# Substitutions in a nanobody against a Bacillales helix-turn-helix protein

The target was a helix-turn-helix domain containing protein from Bacillales.

Target sequence, possibly one domain of the protein: MSHSPYKEYKLRDSRKKRVIVLEELNFLWDAPELADLAEMWQKGLDIQFIAEYFDRDPDEIILALMHLARSDRISQRKGGLLLGL

Starting nanobody, numbered sequentially along the chain: DVQLVESGGGLVQAGGSLRLSCAASGFIFDTDALYWGRQAPGKGREWVSGIKVGDGITAYASSVKGRFTISRDNAKNTLYLQMNNLKPEDTALYYCAKRVNPDDPPGPIDEYHYWGQGTQVTVSS

In silico complex, binder last:
Amino acid sequence: MSHSPYKEYKLRDSRKKRVIVLEELNFLWDAPELADLAEMWQKGLDIQFIAEYFDRDPDEIILALMHLARSDRISQRKGGLLLGL
Amino acid sequence: DVQLVESGGGLVQAGGSLRLSCAASGFIFDTDALYWGRQAPGKGREWVSGIKVGDGITAYASSVKGRFTISRDNAKNTLYLQMNNLKPEDTALYYCAKRVNPDDPPGPIDEYHYWGQGTQVTVSS
Repeated sequence: MSHSPYKEYKLRDSRKKRVIVLEELNFLWDAPELADLAEMWQKGLDIQFIAEYFDRDPDEIILALMHLARSDRISQRKGGLLLGL
Repeated sequence: DVQLVESGGGLVQAGGSLRLSCAASGFIFDTDALYWGRQAPGKGREWVSGIKVGDGITAYASSVKGRFTISRDNAKNTLYLQMNNLKPEDTALYYCAKRVNPDDPPGPIDEYHYWGQGTQVTVSS
């Protein structure tokens, strides 16, 4: 493959379409922010509250909560992990 | 029954101020989180500001940050929204709300939030 993975790649796969999902989201979190997020979630604050608190996209909060759950740093609560509404 | 009753709305000139109140009952106020939302005519609901009552943690939508202040009086089970430097874009029905908690009295099975009836705020230019 003589080109970058994203630009001119694809002789073998010319019929496939690839999409980088959620490309516009910021996945980076400071470790102290993640600890605060975990605490706020365990206190029962909803996604919108937390998103406004951190000035982050609600989808970025959902992704961070998924990360924390997969790392066993938070537990399940009523309403599910992704829909704390 | 959970009840949320808003008051304090009215007509005000741009640049003016209003203070909204939300009288709350039927749940344990200081273990809950409450918020203000608004709905302008023909638009969806917009989250405005919230408070975790016991901890005093607050958050604000970017459109109101620096102009609105949420607060509460735990002795009166009352939530407040101080709105300063009002703009015509702030015109809306303002309501207070809370998420359904497991300890709340039973409510409609398909609702996830309790809502007040709202109080109208109209800002003229």

All structures and binding outcomes described here were computed rather than measured.

## Step 1: I57V

The CDR2 substitution I57V lowered predicted affinity, so the starting design remained the baseline. Valine is one carbon smaller than isoleucine, but neither design could be placed reliably on the target, and no particular contact could explain the loss.

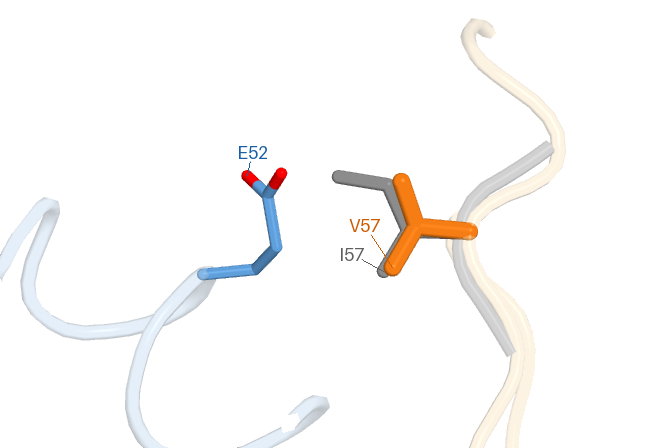
I57V near target E52, with the old binder laid onto the new pose, the old side chain in gray, the new one in orange and the target residue in blue. Only one of the repeated predictions is pictured each time, with dashes for its possible hydrogen bonds; the text goes by what most predictions agree on, which may be fewer bonds.

## Step 2: D55W

With D55W in CDR2, the modelled interaction got weaker, and aspartate was retained. A small acidic side chain had become a bulky aromatic one, but the binding mode was still uncertain, leaving the cause open.

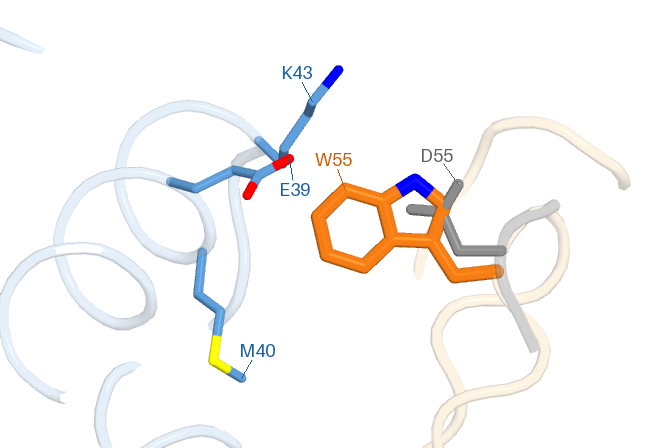
D55W beside target E39, M40 and K43.

## Step 3: K52Y

K52Y in CDR2 was predicted to be beneficial and entered the baseline. The nanobody now adopted a well-defined pose, with its Y52 resting against target K43 and L45. An aromatic ring can cover both leucine and the aliphatic stem of lysine, and removing a positive charge near target K43 may also have helped.

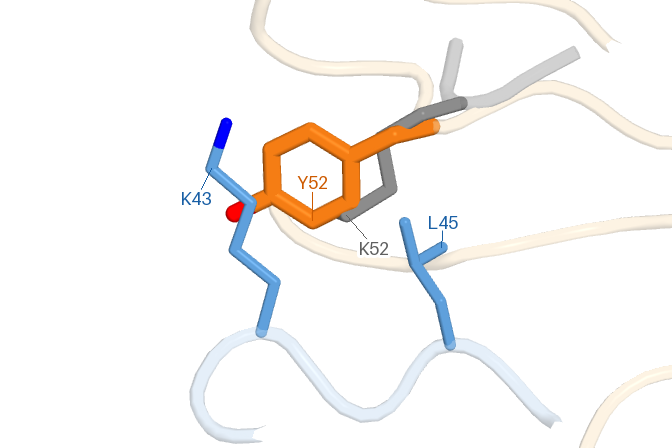
K52Y with target K43 and L45.

## Step 4: I51D

Predicted affinity was far lower with I51D in CDR2, which was discarded. Binder I51 had only grazed target F49, yet the variant had no reliable pose. This position usually faces the nanobody core, so a buried charge may have disturbed the support for CDR2.

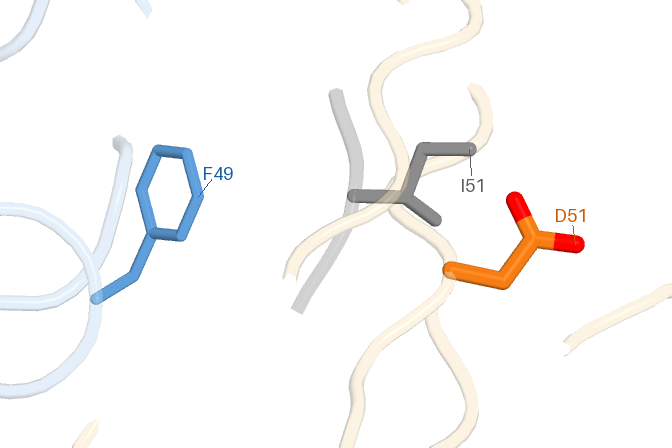
I51D and target F49.

## Step 5: Y35F + I57K + N101P

The combination Y35F + I57K + N101P, spanning all three CDRs, was predicted to be highly damaging and was dropped. In the baseline, binder Y35 lightly touched target D46, binder I57 lay against target F49 and Y53, and binder N101 had no persistent partner. The variant could not be placed with confidence. Lysine plausibly suited the aromatic patch poorly, but the lost hydroxyl or the backbone constraint of proline could also have been responsible.

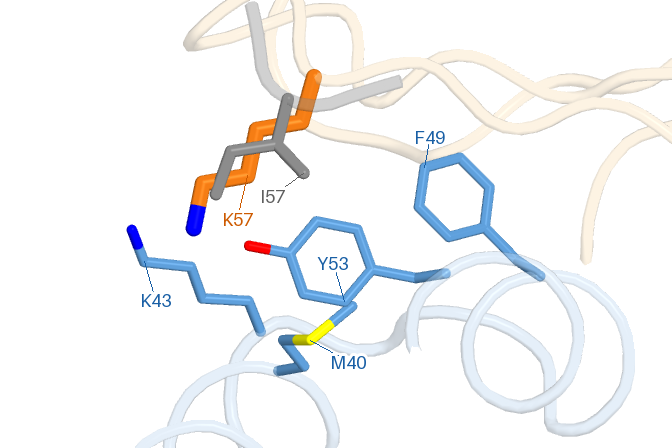
I57K among target M40, K43, F49 and Y53.

## Step 6: A33V

A33V in CDR1 was predicted to be neutral, leaving the baseline unchanged. Alanine had scarcely reached target L45, whereas valine packed against both L45 and F49. The hydrophobic patch evidently had room for a small branched side chain, although the added contact brought no clear gain.

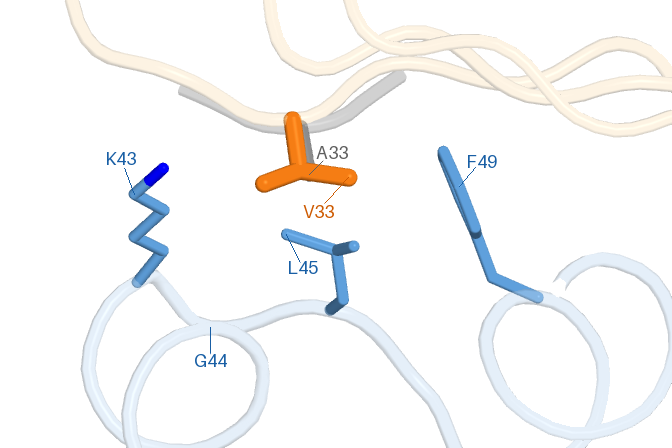
A33V with target K43, G44, L45 and F49.

## Step 7: I57F + Y112W + H113I

Together, I57F + Y112W + H113I made the modelled interaction much weaker, and none was kept. The variant lacked a dependable pose. Binder I57 had contacted target F49 and Y53, while the two CDR3 residues had no lasting target contacts. A rigid ring at position 57 may have crowded the interface, but its effect was not isolated.

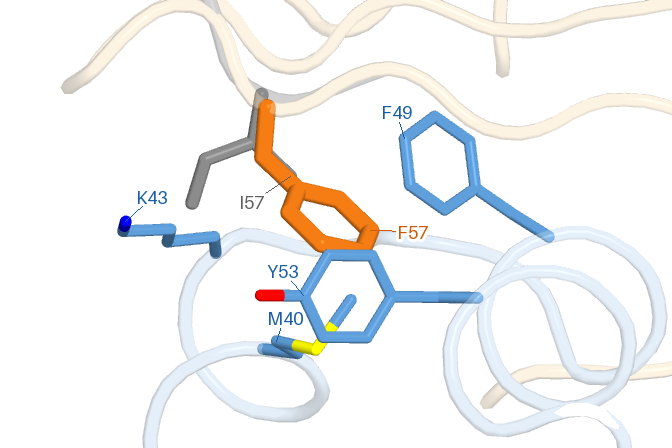
I57F laid onto the earlier design's pose, with target M40, K43, F49 and Y53.

## Step 8: Y112T

The CDR3 substitution Y112T was predicted to be tolerated, with no advantage, and was not adopted. Neither tyrosine nor threonine engaged the target consistently, which probably explains why the ring was dispensable in this baseline.

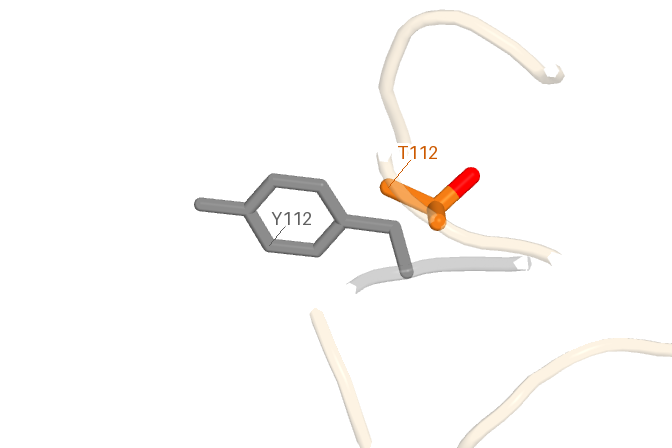
Y112T with the old binder laid onto the new pose and no target residue close enough to draw.

## Step 9: Y52E + I57Y + Y112D

Y52E + I57Y + Y112D sharply lowered predicted affinity, so the baseline stood. Binder Y52 had covered target K43 and L45, binder I57 had met target F49 and Y53, and binder Y112 had no regular partner. With both CDR2 packing residues replaced, no trustworthy pose remained. Glutamate might have been expected to attract target K43, but any such benefit failed to offset the combined changes.

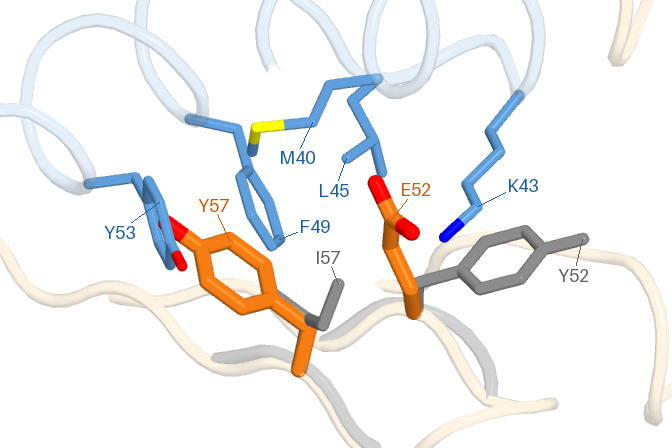
I57Y and Y52E laid onto the earlier design's pose, with target M40, K43, L45, F49 and Y53.

## Step 10: G50N

G50N in CDR2 was predicted to be strongly deleterious and was rejected. Glycine had made marginal contact with target F49, and with asparagine the binding mode became uncertain. The absence of a side chain may have been what allowed the target's ring to approach.

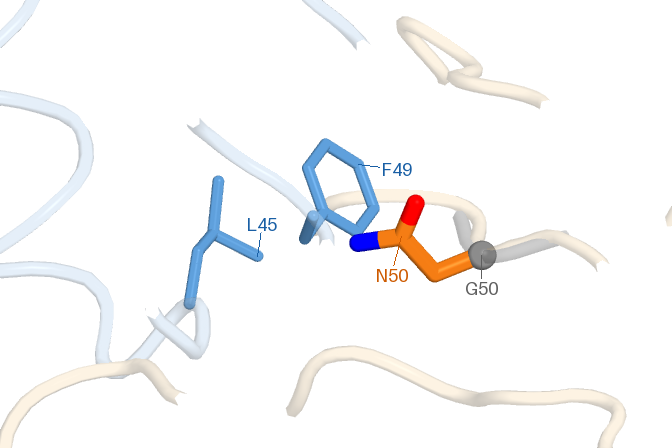
G50N laid onto the earlier design's pose, near target L45 and F49.

## Step 11: A33Y

The modelled interaction became far weaker with A33Y in CDR1, and alanine stayed. Its light touch on target L45 gave way to a complex with no clear orientation. Since valine had fitted here, tyrosine was probably too large for the space.

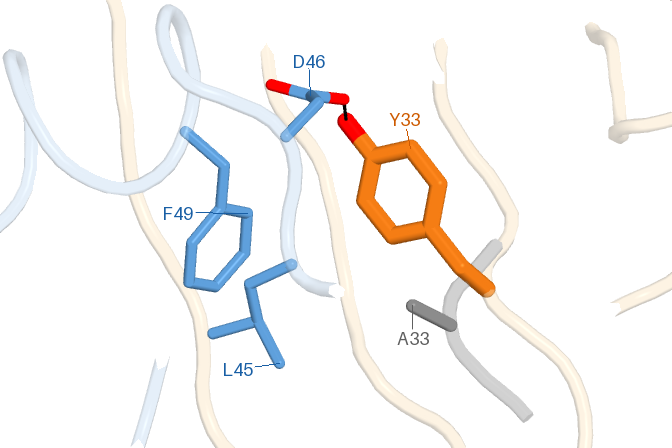
A33Y beside target L45, D46 and F49.

## Step 12: A33I + T58N + P105V

A33I + T58N + P105V was predicted to be advantageous, and all three substitutions joined K52Y in the baseline. The pose shifted, and binder I33 packed against target G44, L45 and F49, where alanine had only brushed L45. In CDR2, N58 kept threonine's glancing contacts with target F49 and Y53, while CDR3 position 105 had no steady partner before or after.

Better filling of the hydrophobic patch was a plausible cause. However, A33V had added contact without benefit, and the other substitutions could have altered loop shape, so none could be credited alone.

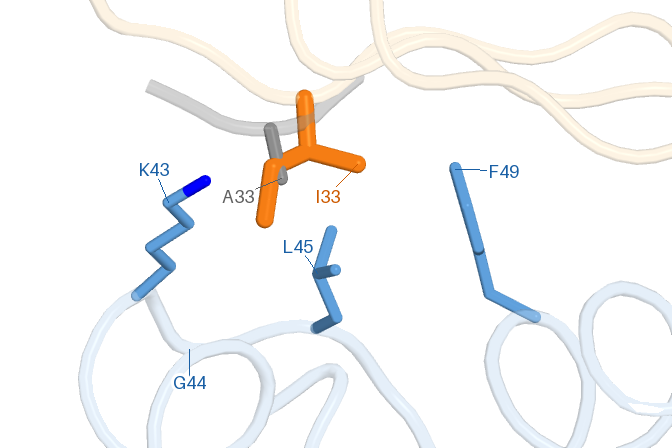
A33I with target K43, G44, L45 and F49.

## Step 13: G50L

G50L gave much lower predicted affinity and was not retained. Glycine had just reached target F49, whereas the leucine variant had no convincing pose. Both a polar and a hydrophobic replacement had now fared badly, suggesting that space was the constraint at this CDR2 position.

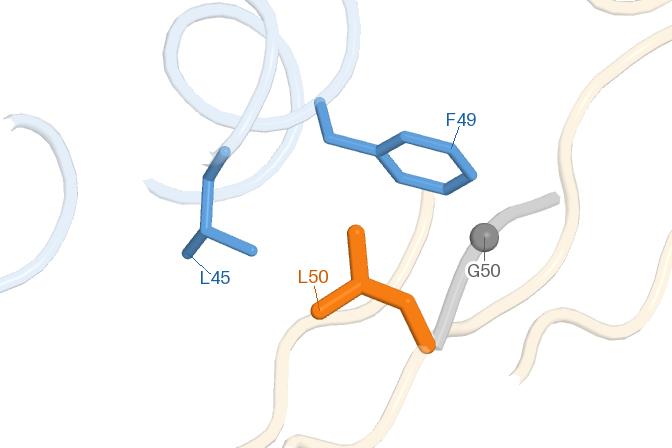
G50L near target L45 and F49.

## Step 14: H113Q

Predicted affinity was essentially unchanged by H113Q in CDR3, so histidine remained. Neither side chain held a stable contact with the target, consistent with a position that contributed little in this baseline.

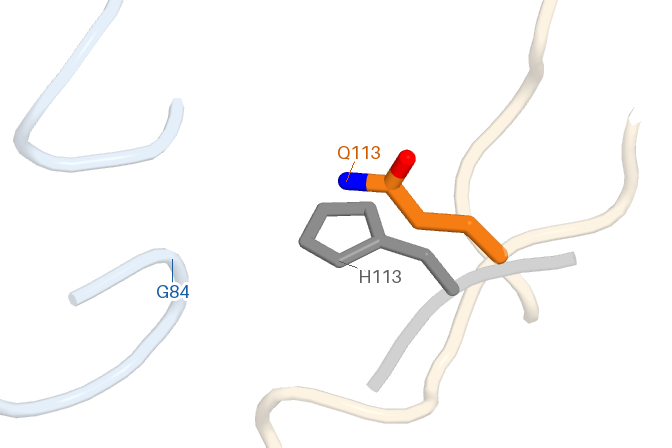
H113Q and target G84.

## Step 15: P102D

P102D in CDR3 was predicted to be neutral and was not carried forward. Proline had packed against target K78 and L83, while aspartate only skimmed K78. Binder Y52 also lost its packing on target L45. Binder R99 gained a hydrogen bond to the backbone of target G44 but came close to the like charge of target R77. These gains and losses may have roughly cancelled.

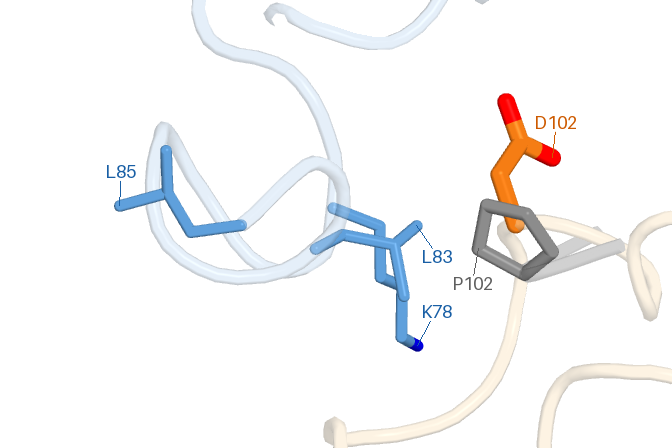
P102D with target K78, L83 and L85.

## Step 16: F29S

With F29S in CDR1, the modelled interaction got much stronger, and the variant became the baseline. Neither phenylalanine nor serine contacted the target persistently, and the changes appeared elsewhere. Binder Y35 and framework W47 gained packing against target L85, and binder R99 formed a hydrogen bond to the backbone of target G44, while binder I33 lost its packing on that glycine. Removing the bulky ring may have let CDR1 settle differently, improving the fit indirectly.

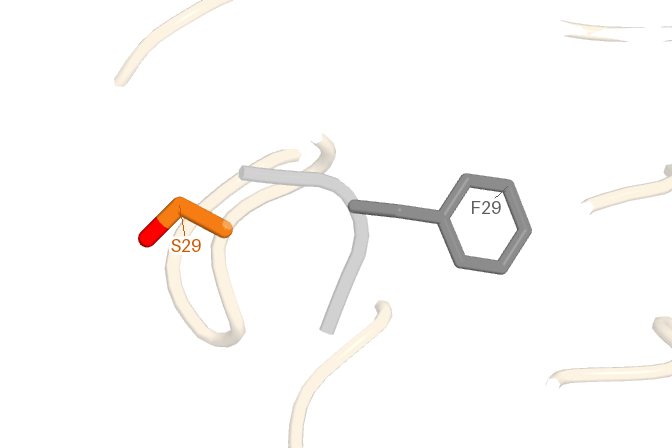
F29S, with no target residue close enough to draw.

## Step 17: I33L

I33L in CDR1 was predicted to be severely damaging, and isoleucine was kept. Leucine preserved contact with target F49 but packed on target D46 instead of L45. Binder Y35 lost its hydrogen bond to target D46 and its packing on target D46 and L85, and a new salt bridge from binder R99 to that aspartate did not compensate. Moving the branch one carbon outward probably intruded on the space that Y35 needed.

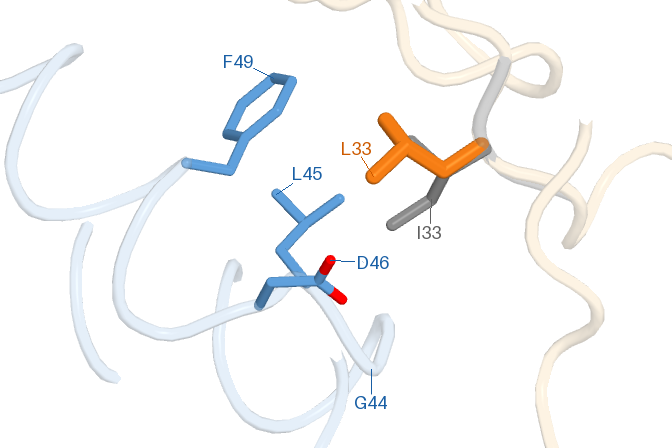
I33L among target G44, L45, D46 and F49.

## The final design

The best design came from step 16 and carried F29S + A33I + K52Y + T58N + P105V. Its predicted affinity was far higher than that of the starting nanobody, and its interface was modelled with confidence.

Final sequence: DVQLVESGGGLVQAGGSLRLSCAASGFISDTDILYWGRQAPGKGREWVSGIYVGDGINAYASSVKGRFTISRDNAKNTLYLQMNNLKPEDTALYYCAKRVNPDDVPGPIDEYHYWGQGTQVTVSS

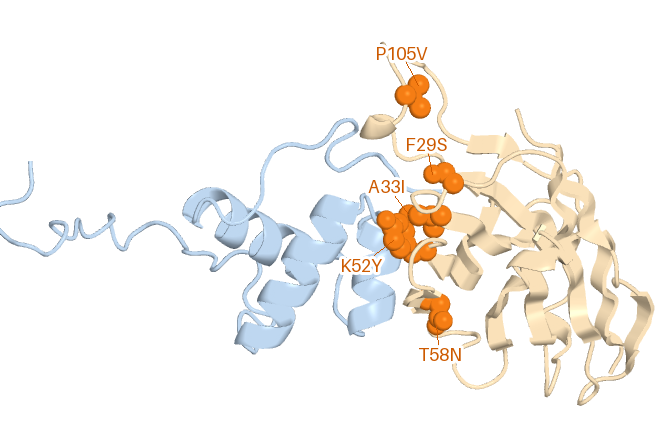
The whole final complex, with the target in pale blue, the binder in pale orange and the side chains that differ from the start as orange spheres.

## What this target wants from a binder

The predictions favored closely fitted hydrophobic packing around target L45, F49 and Y53. In the final model, binder I33 met target L45 and F49, the aromatic binder Y52 covered target K43 and L45, and binder I57 lay against target M40 and Y53. Binder W47 and A59 also packed on target F49, while binder Y35, W47, H113 and W115 gathered around target L85.

Polar contacts completed the interface. Binder D55 formed a salt bridge with target K43, and binder Y35 hydrogen-bonded to target D46. CDR3 made hydrogen bonds to the target backbone at K43, G44, K78, L83 and G84, although its positions 102, 112 and 113 had each tolerated a substitution in earlier baselines.

On the binder, the predictions favored tyrosine at 52, glycine at 50, a compact β-branched residue such as isoleucine at 33, and serine over phenylalanine at 29, outside the contact surface. They disfavored leucine or tyrosine at 33, added bulk at 50, aspartate at 51 and tryptophan at 55. They also favored keeping isoleucine at 57, although only valine was tested there on its own.